# Shaping a minibinder against a DUF4365 protein

A phenylalanine on a strand of the DUF4365 domain-containing protein from Nocardioidaceae marked the site studied here. Leucine, methionine and tyrosine side chains extended its nonpolar surface, and loops bearing arginine, serine and aspartate formed a polar rim. The starting design, an 85-residue minibinder, met this site with its second and third helices and nearby loops.

Target sequence: MSHQTLDLSAAVGRNAVAYVSKVCAQAHIGLTETRAGEDVLAIDATIDYHEQGIRVQIKGTTGRSLVAHGGQFTVPIEDAWREKWQRNRSAAYFILVLMSRDVDSWFALGATETLAASYALWARVDDLPDTATHVVFDRSVRFSSETLAGWHQQLMTAGYGDPGGDS

Starting binder sequence: MSRATVRKIRRHLLEDGDAAFVIDLEIAKEHGRSAARAVERFADSLGFPADDRDALRDWIEDNLDSLGDDAADEIVEALEERLRR

Structure prediction before any mutation:
């Protein structure tokens, strides 16, 4: 009956990717989603630096089943995600995008501006313990365009980029 | 605010795995917006009496900017302290 084609969970996922895509655009860096039948609760993507891509996992949340305590949010993870991240030689990151359950509040559209009422946190996940069942997000560790610059610097320092360094 | 409502708030914010209210408050704080809608949604989900809902809204609005990273703990502690008056 409804003209709508996305349930809330799918809409949350789409909003989360859109948020990350806008941050990447602000940083002049590409973002490529991976579509190989992935879990709709979390989306695989690649941050497209000039030197190489870095894999990220993007999850949107309205706070259901999310533990908030001590300045942290704790997200359960699947073994398959952890094992996937641990097989990579390069760093891998998890981006958590937080938004209201009130979908009508996600964006405020002005005449010349748009306010997106969301924020994002991140954590490095390639170095989690083999037994980890959760990822912990520090609420002070915000995902922004500065984050993307920092990840690039870490990539170049760790030797994942061009060994010559000079362009 | 009644003891029963404060116990519901404690259980929800500190014992249950549902961070929706904390997220709504952080968004309101970050954007300099009123948290009134967040309080209404929270109160509706837990079924607060109207007077308790109004008391929570007033406290949150007065204290939103001072809440830190441990907002859930700070809210519960402050409400429990008010019960002792």
């Amino acid at each position: 009956m409804s003209h709508q084609t996305l349930d809330l969970s799918a809409a949350v996922g789409r909003n989360a990717v859109a948020y990350v895509s806008k941050v990447c655009a602000q940083a002049h860096i590409g973002l490529t989603e991976t579509r190989a039948g992935e879990d709709v609760l979390a989306i695989d993507a690649t941050i497209d630096y000039h030197e190489q891509g870095i894999r990220v996992q993007i999850k949107g949340t309205t706070g259901r089943s999310l533990v908030a305590h001590g300045g942290q949010f704790t997200v359960p993870i699947e073994d398959a995600w952890r094992e996937k991240w641990q097989r990579n030689r390069s760093a891998a990151y998890f981006i958590l995008v937080l938004m209201s359950r009130d979908v009508d509040s996600w964006f405020a559209l002005g005449a010349t501006e748009t306010l997106a009422a969301s924020y994002a946190l991140w954590a490095r996940v390639d170095d989690l313990p083999d037994t980890a069942t959760h990822v912990v997000f520090d609420r002070s560790v915000r995902f922004s365009s500065e984050t993307l610059a920092g990840w690039h610097q870490q990539l170049m320092t760790a030797g994942y980029g061009d060994p010559g360094g000079d362009s | 605010m009644s003891r029963a409502t404060v116990r519901k708030i404690r259980r929800h914010l500190l014992e249950d795995g549902d961070a929706a209210f904390v997220i709504d408050l952080e968004i309101a704080k970050e954007h300099g917006r009123s948290a009134a809608r967040a309080v209404e949604r929270f109160a509706d989900s837990l079924g607060f009496p109207a007077d308790d809902r109004d008391a929570l809204r007033d406290w949150i609005e007065d204290n939103l900017d001072s809440l830190g990273d441990d907002a859930a703990d700070e809210i519960v502690e402050a409400l429990e302290e008010r019960l002792r008056r």

The structures and effects on binding described below were computed, and should be read as plausible estimates rather than measurements.

## Helix 2 and the nonpolar surface

With E26L, the binder was predicted to hold the target more firmly, and the edit was kept. The glutamate in helix 2 had hydrogen-bonded to target Y119, rested against it and formed a salt bridge with R139. Leucine gave up the polar bonds but touched both residues and also reached target F73. Covering the aromatic rings with a nonpolar side chain was probably worth more here than pairing charges.

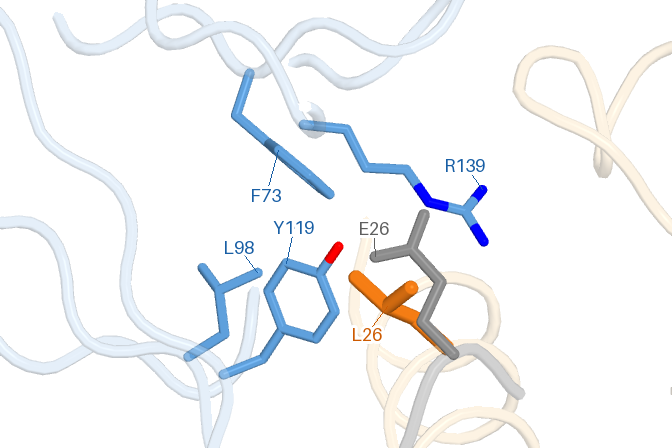
E26L beside target F73, Y119 and R139, with the old side chain in gray, the new one in orange and target residues in blue. Dashes in these pictures mark polar contacts in a single prediction; the description keeps to bonds found in a majority of the models.

Swapped into the best design so far, E30Q impaired predicted binding and was dropped. One turn further along helix 2, glutamine still lay against target Y119 but could not keep the glutamate's salt bridge with R142. Because these side chains are nearly the same size, the missing charge was the likely cause.

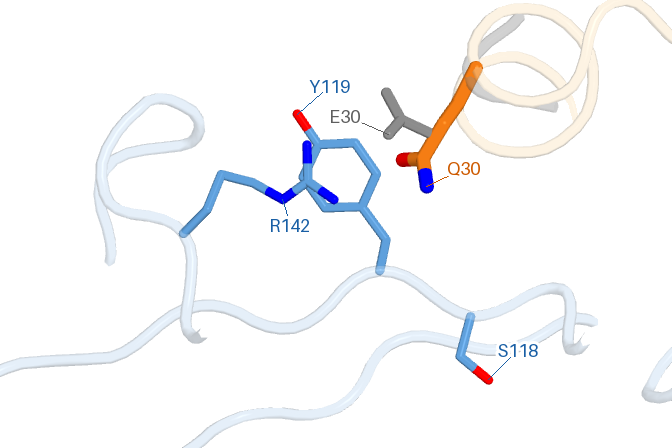
E30Q with target S118, Y119 and R142.

If tested, A20G was expected to come out ahead of the best design so far, and it was carried forward. Alanine, early in helix 2, had leaned on target R101, whereas glycine only grazed T62, G63 and R101. Binder L26 and G68 also lost their contacts with target R139. The contacts did not explain the gain, although glycine may have allowed the backbone a more comfortable fit.

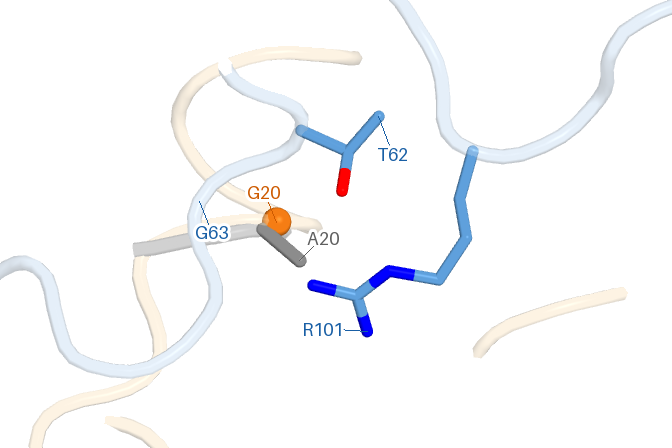
A20G near target T62, G63 and R101.

Introduced into the binder, I23M gave a severely compromised modelled affinity and was rejected. Isoleucine had nestled among target F73, L98 and M99. Methionine retained F73 and L98 but left M99 and extended toward T61, T62 and G63. Meanwhile, binder L26 came off F73, and binder A19 lost its backbone hydrogen bond to target L66. The longer, unbranched chain seemed to unsettle its neighbours where the compact isoleucine had fitted.

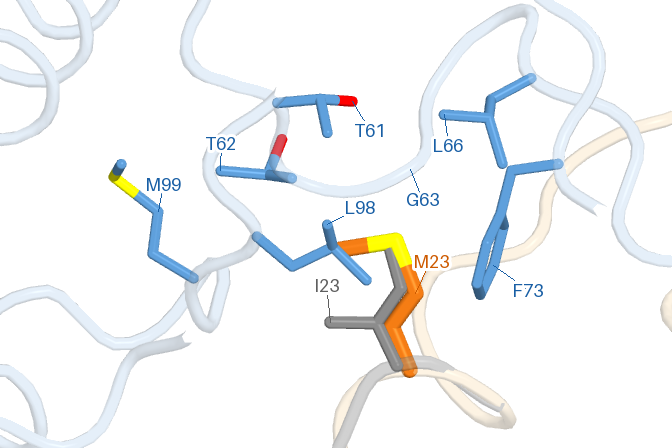
I23M among target T61, T62, G63, F73, L98 and M99.

Swapping in D24N left a weaker binder in the prediction, so aspartate stayed. The asparagine in helix 2 preserved the hydrogen bond to target S100 and also pressed against that serine, but binder R41 lost its own hydrogen bond to S100. The negative charge may have helped to organize this polar cluster.

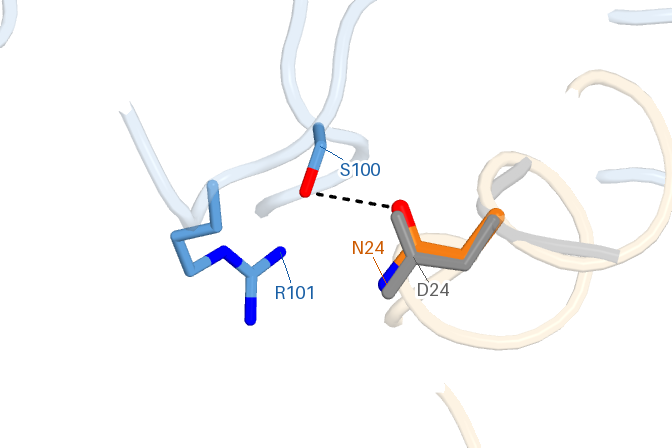
D24N beside target S100 and R101.

E30Y appeared detrimental to computed binding and was set aside. Tyrosine kept the contact with target Y119 and replaced the salt bridge to R142 with packing and a hydrogen bond. New contacts elsewhere, with target F73 and R139, did not compensate. Like E30Q, this mutant suggested that a neutral side chain was a poor substitute for an acid opposite R142.

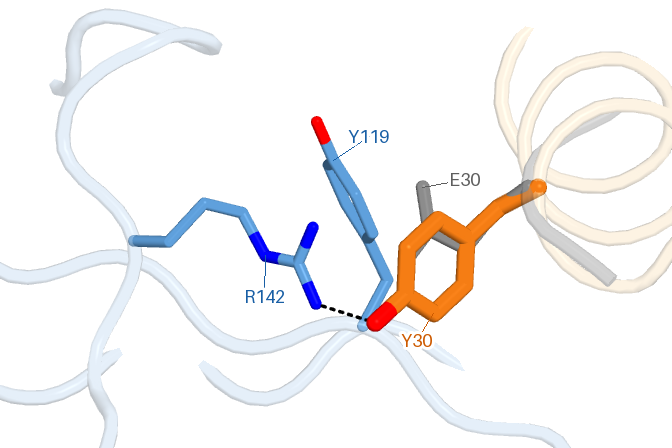
E30Y with target Y119 and R142.

## The loop before helix 2 and the middle of the helix

With A19D, the binder was predicted to grip the target less firmly, and alanine was retained. This loop residue had touched target L66 and made backbone hydrogen bonds with G63 and L66. Aspartate kept the bond to G63, contacted G63, V67 and F73, and hydrogen-bonded to the V67 backbone. However, neither it nor binder G17 remained bonded to L66, so the new contacts apparently came at the expense of backbone pairing.

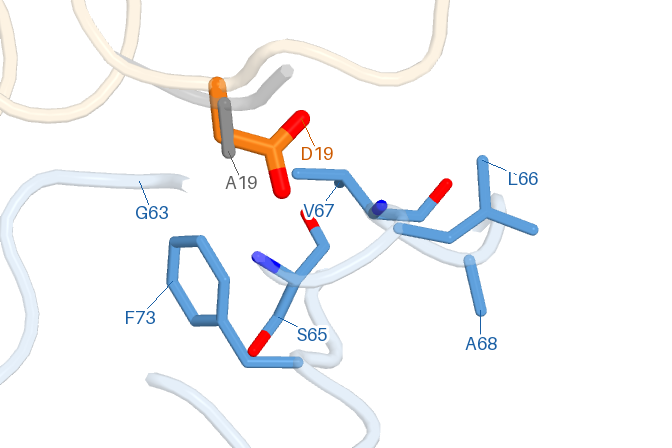
A19D alongside target G63, L66, V67 and F73.

Placed in the best design so far, I27Y sharply impaired modelled binding and was discarded. Isoleucine, in the middle of helix 2, had rested on target M99 and A117, while tyrosine retained only A117. Binder L26 also separated from target F73 and Y119, and binder E30 from Y119. The ring was probably too bulky for the helix to stay seated.

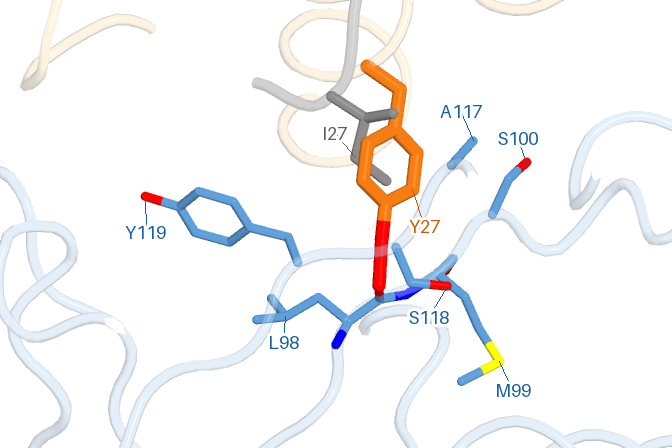
I27Y among target M99, A117 and Y119.

In a test, D18L was expected to fall far behind the best design so far, and it was not adopted. The loop aspartate had by this stage formed a salt bridge with target R101, whereas leucine merely brushed L66. Backbone hydrogen bonds disappeared from binder G17 to target S65 and L66, and from binder A19 to target G63. The salt bridge may therefore have held the loop in register.

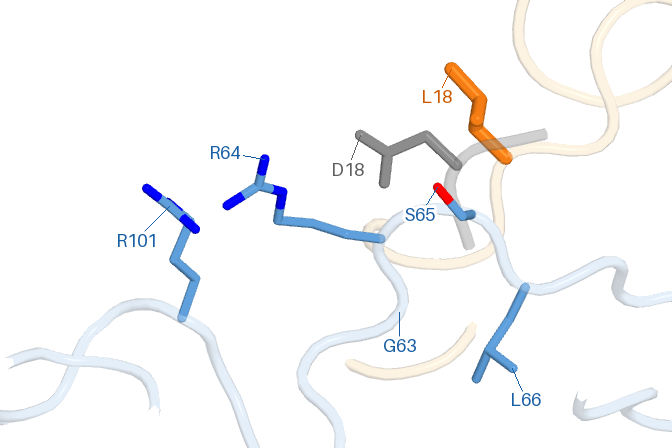
D18L near target G63, S65, L66 and R101.

Once introduced, A19L compromised the predicted affinity and was left out. Leucine remained hydrogen-bonded to the backbone of target G63, but lay against G63 and A68 instead of L66. As with A19D, the backbone bonds from binder positions 17 and 19 to L66 were lost, along with the salt bridge from binder D69 to target R139. Similar damage from a charged and a nonpolar replacement pointed to size as the problem.

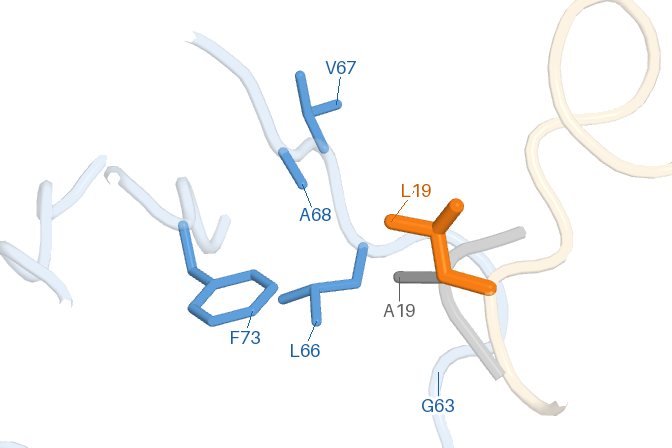
A19L alongside target G63, L66 and A68.

With I27V swapped in, the design ended up a weaker predicted binder, and isoleucine remained. Valine has the same branching but is one carbon shorter, and it touched target A117 without reaching M99. No other contact changed, which made this mutant a fairly direct indication that the reach to M99 mattered.

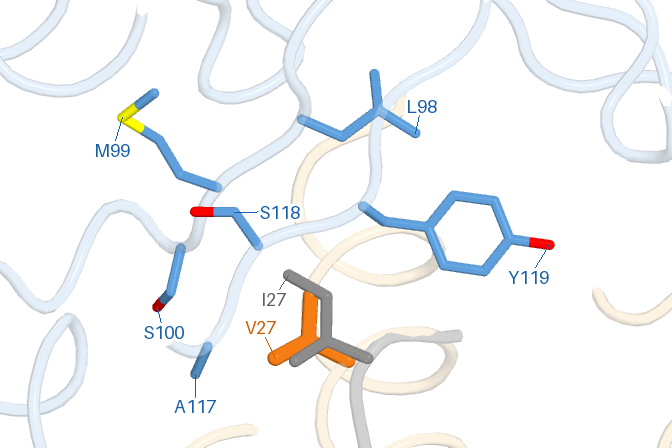
I27V with target L98, M99 and A117.

D18E appeared harmful to modelled binding and was not kept. Glutamate preserved the negative charge, but settled against target R64 and gave up the salt bridge with R101. The shorter aspartate seemed to place its charge better. The loop's backbone bonds survived, perhaps explaining why the penalty was smaller than for D18L.

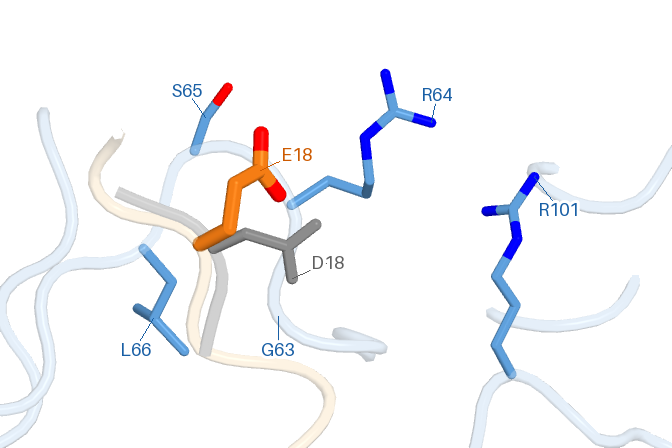
D18E near target R64 and R101.

## Helix 3 and the adjoining face of helix 2

With R41F, the binder held the target more firmly in the prediction, and this mutant became the best design so far. The arginine in helix 3 had hydrogen-bonded to target S100 and formed a salt bridge with D102. Phenylalanine lost those bonds and lay against R101 and D102. Binder D24 gained packing with target S100, and binder R37 with target D104 and S105, although binder A19 lost its backbone bond to target L66. A flat ring can cover the hydrocarbon portions of charged side chains, and removing a positive charge near R101 may also have helped.

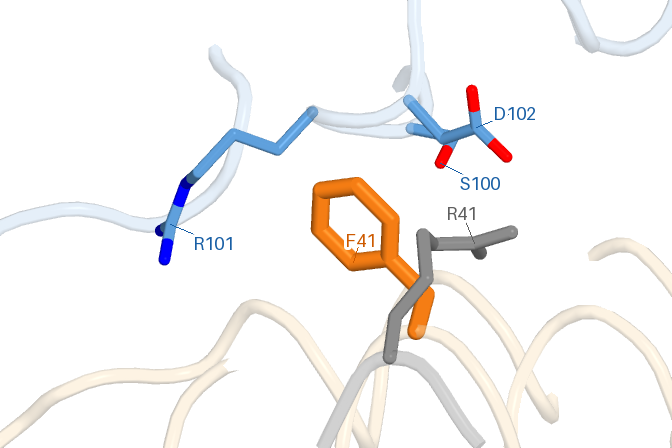
R41F beside target S100, R101 and D102.

Substituted into this new best design, L26F impaired computed binding, so leucine was kept. Leucine had spanned target F73 and Y119, whereas phenylalanine touched F73 and R139 and left Y119. Binder I23 also lost contact with target M99. Taken with E26L, the result suggested that position 26 suited a nonpolar side chain of moderate size.

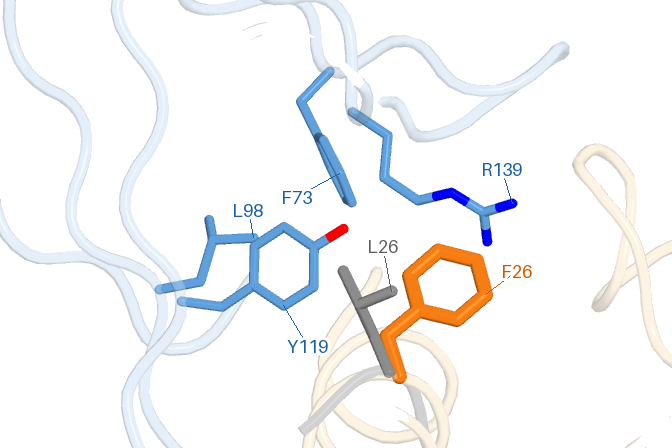
L26F among target F73, Y119 and R139.

If put to the test, I27T was expected to trail the best design so far by a wide margin, and it was rejected. Like valine, threonine held on to target A117 but lost M99, and binder L26 exchanged target Y119 for R139. Placing a hydroxyl against a nonpolar surface plausibly added to the cost of a short side chain.

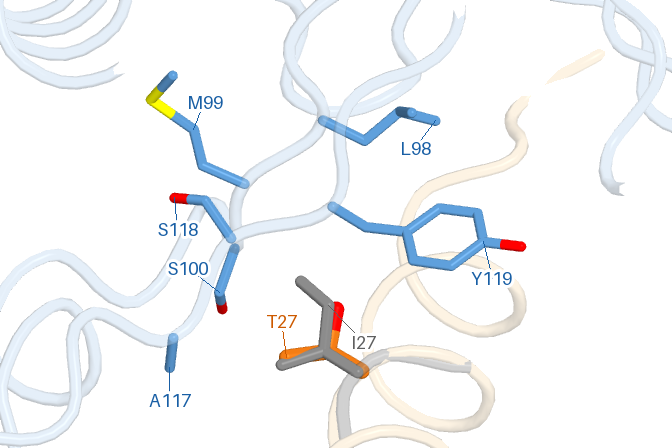
I27T with target M99, A117 and Y119.

Introduced at the same position, I27M gave a greatly reduced predicted affinity and was also dropped. Methionine left target M99 and A117 for L98, S118 and Y119, while binder L26 lost target F73 and binder R37 lost target S105. Nonpolar character alone was apparently insufficient. Every replacement for I27 had forfeited M99, implying that the shape of isoleucine mattered.

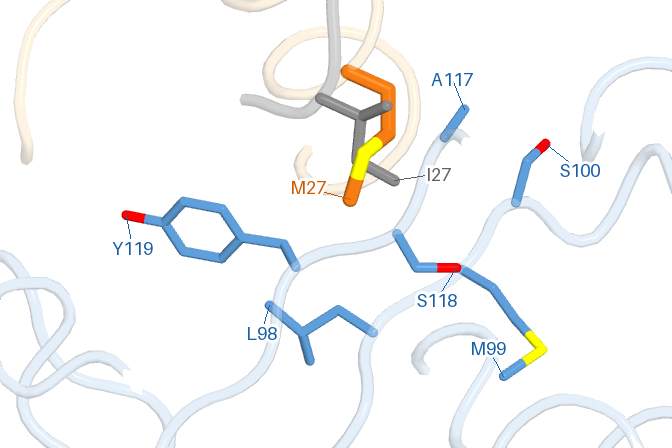
I27M among target L98, M99, A117, S118 and Y119.

## The loop around binder position 69

Swapping in D69Y produced a weaker binder in the model, and aspartate was retained. The aspartate had touched target G70 and G71, shared a backbone hydrogen bond with G71 and formed a salt bridge with R139. Tyrosine kept the G71 interactions and lay against R139 and S140, but lost G70 and the charge pairing. The added surface probably did not repay those losses.

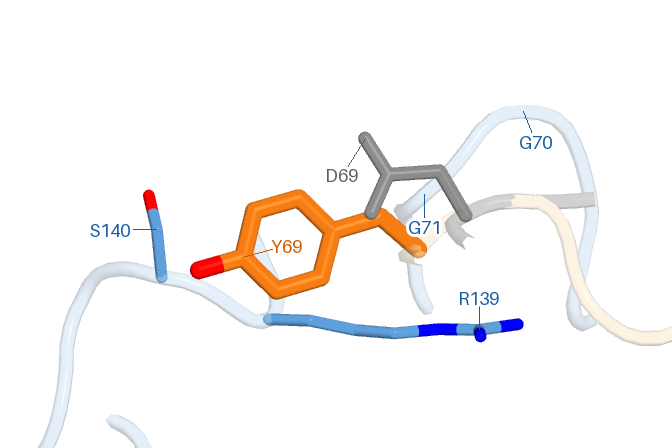
D69Y near target G70, G71, R139 and S140.

## The interface as a whole

The best design overall carried A20G/E26L/R41F. It was predicted to bind far better than the starting design, and its interface was modelled with confidence.

Final binder sequence: MSRATVRKIRRHLLEDGDAGFVIDLLIAKEHGRSAARAVEFFADSLGFPADDRDALRDWIEDNLDSLGDDAADEIVEALEERLRR

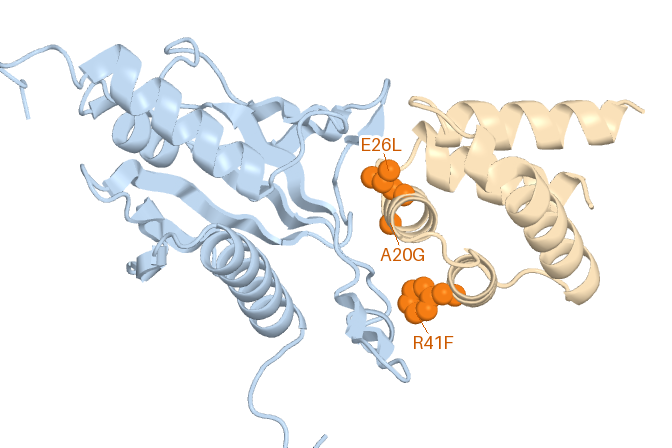
The final complex, with the target in pale blue, the binder in pale orange and the side chains that differ from the start as orange spheres.

The predictions favored a closely fitted aliphatic core on helix 2. Isoleucine at binder position 23 covered target F73, L98 and M99, leucine at 26 spanned F73 and Y119, and isoleucine at 27 met M99 and A117. Beside this core, phenylalanine at binder position 41 suited target R101 and D102. Small residues were preferred at the entrance to helix 2, with glycine at 20 and alanine at 19, where the binder's backbone paired with the target loop from G63 to L66.

Around the rim, the predictions favored acids: binder D18 opposite target R101, D24 at S100, E30 opposite R142 and D69 opposite R139. They argued against neutralizing these residues, lengthening D18 or enlarging A19. In the core, the changes to avoid were aromatic rings at 26 or 27, methionine at 23 or 27, and a shorter or polar side chain at 27 that left target M99 out of reach.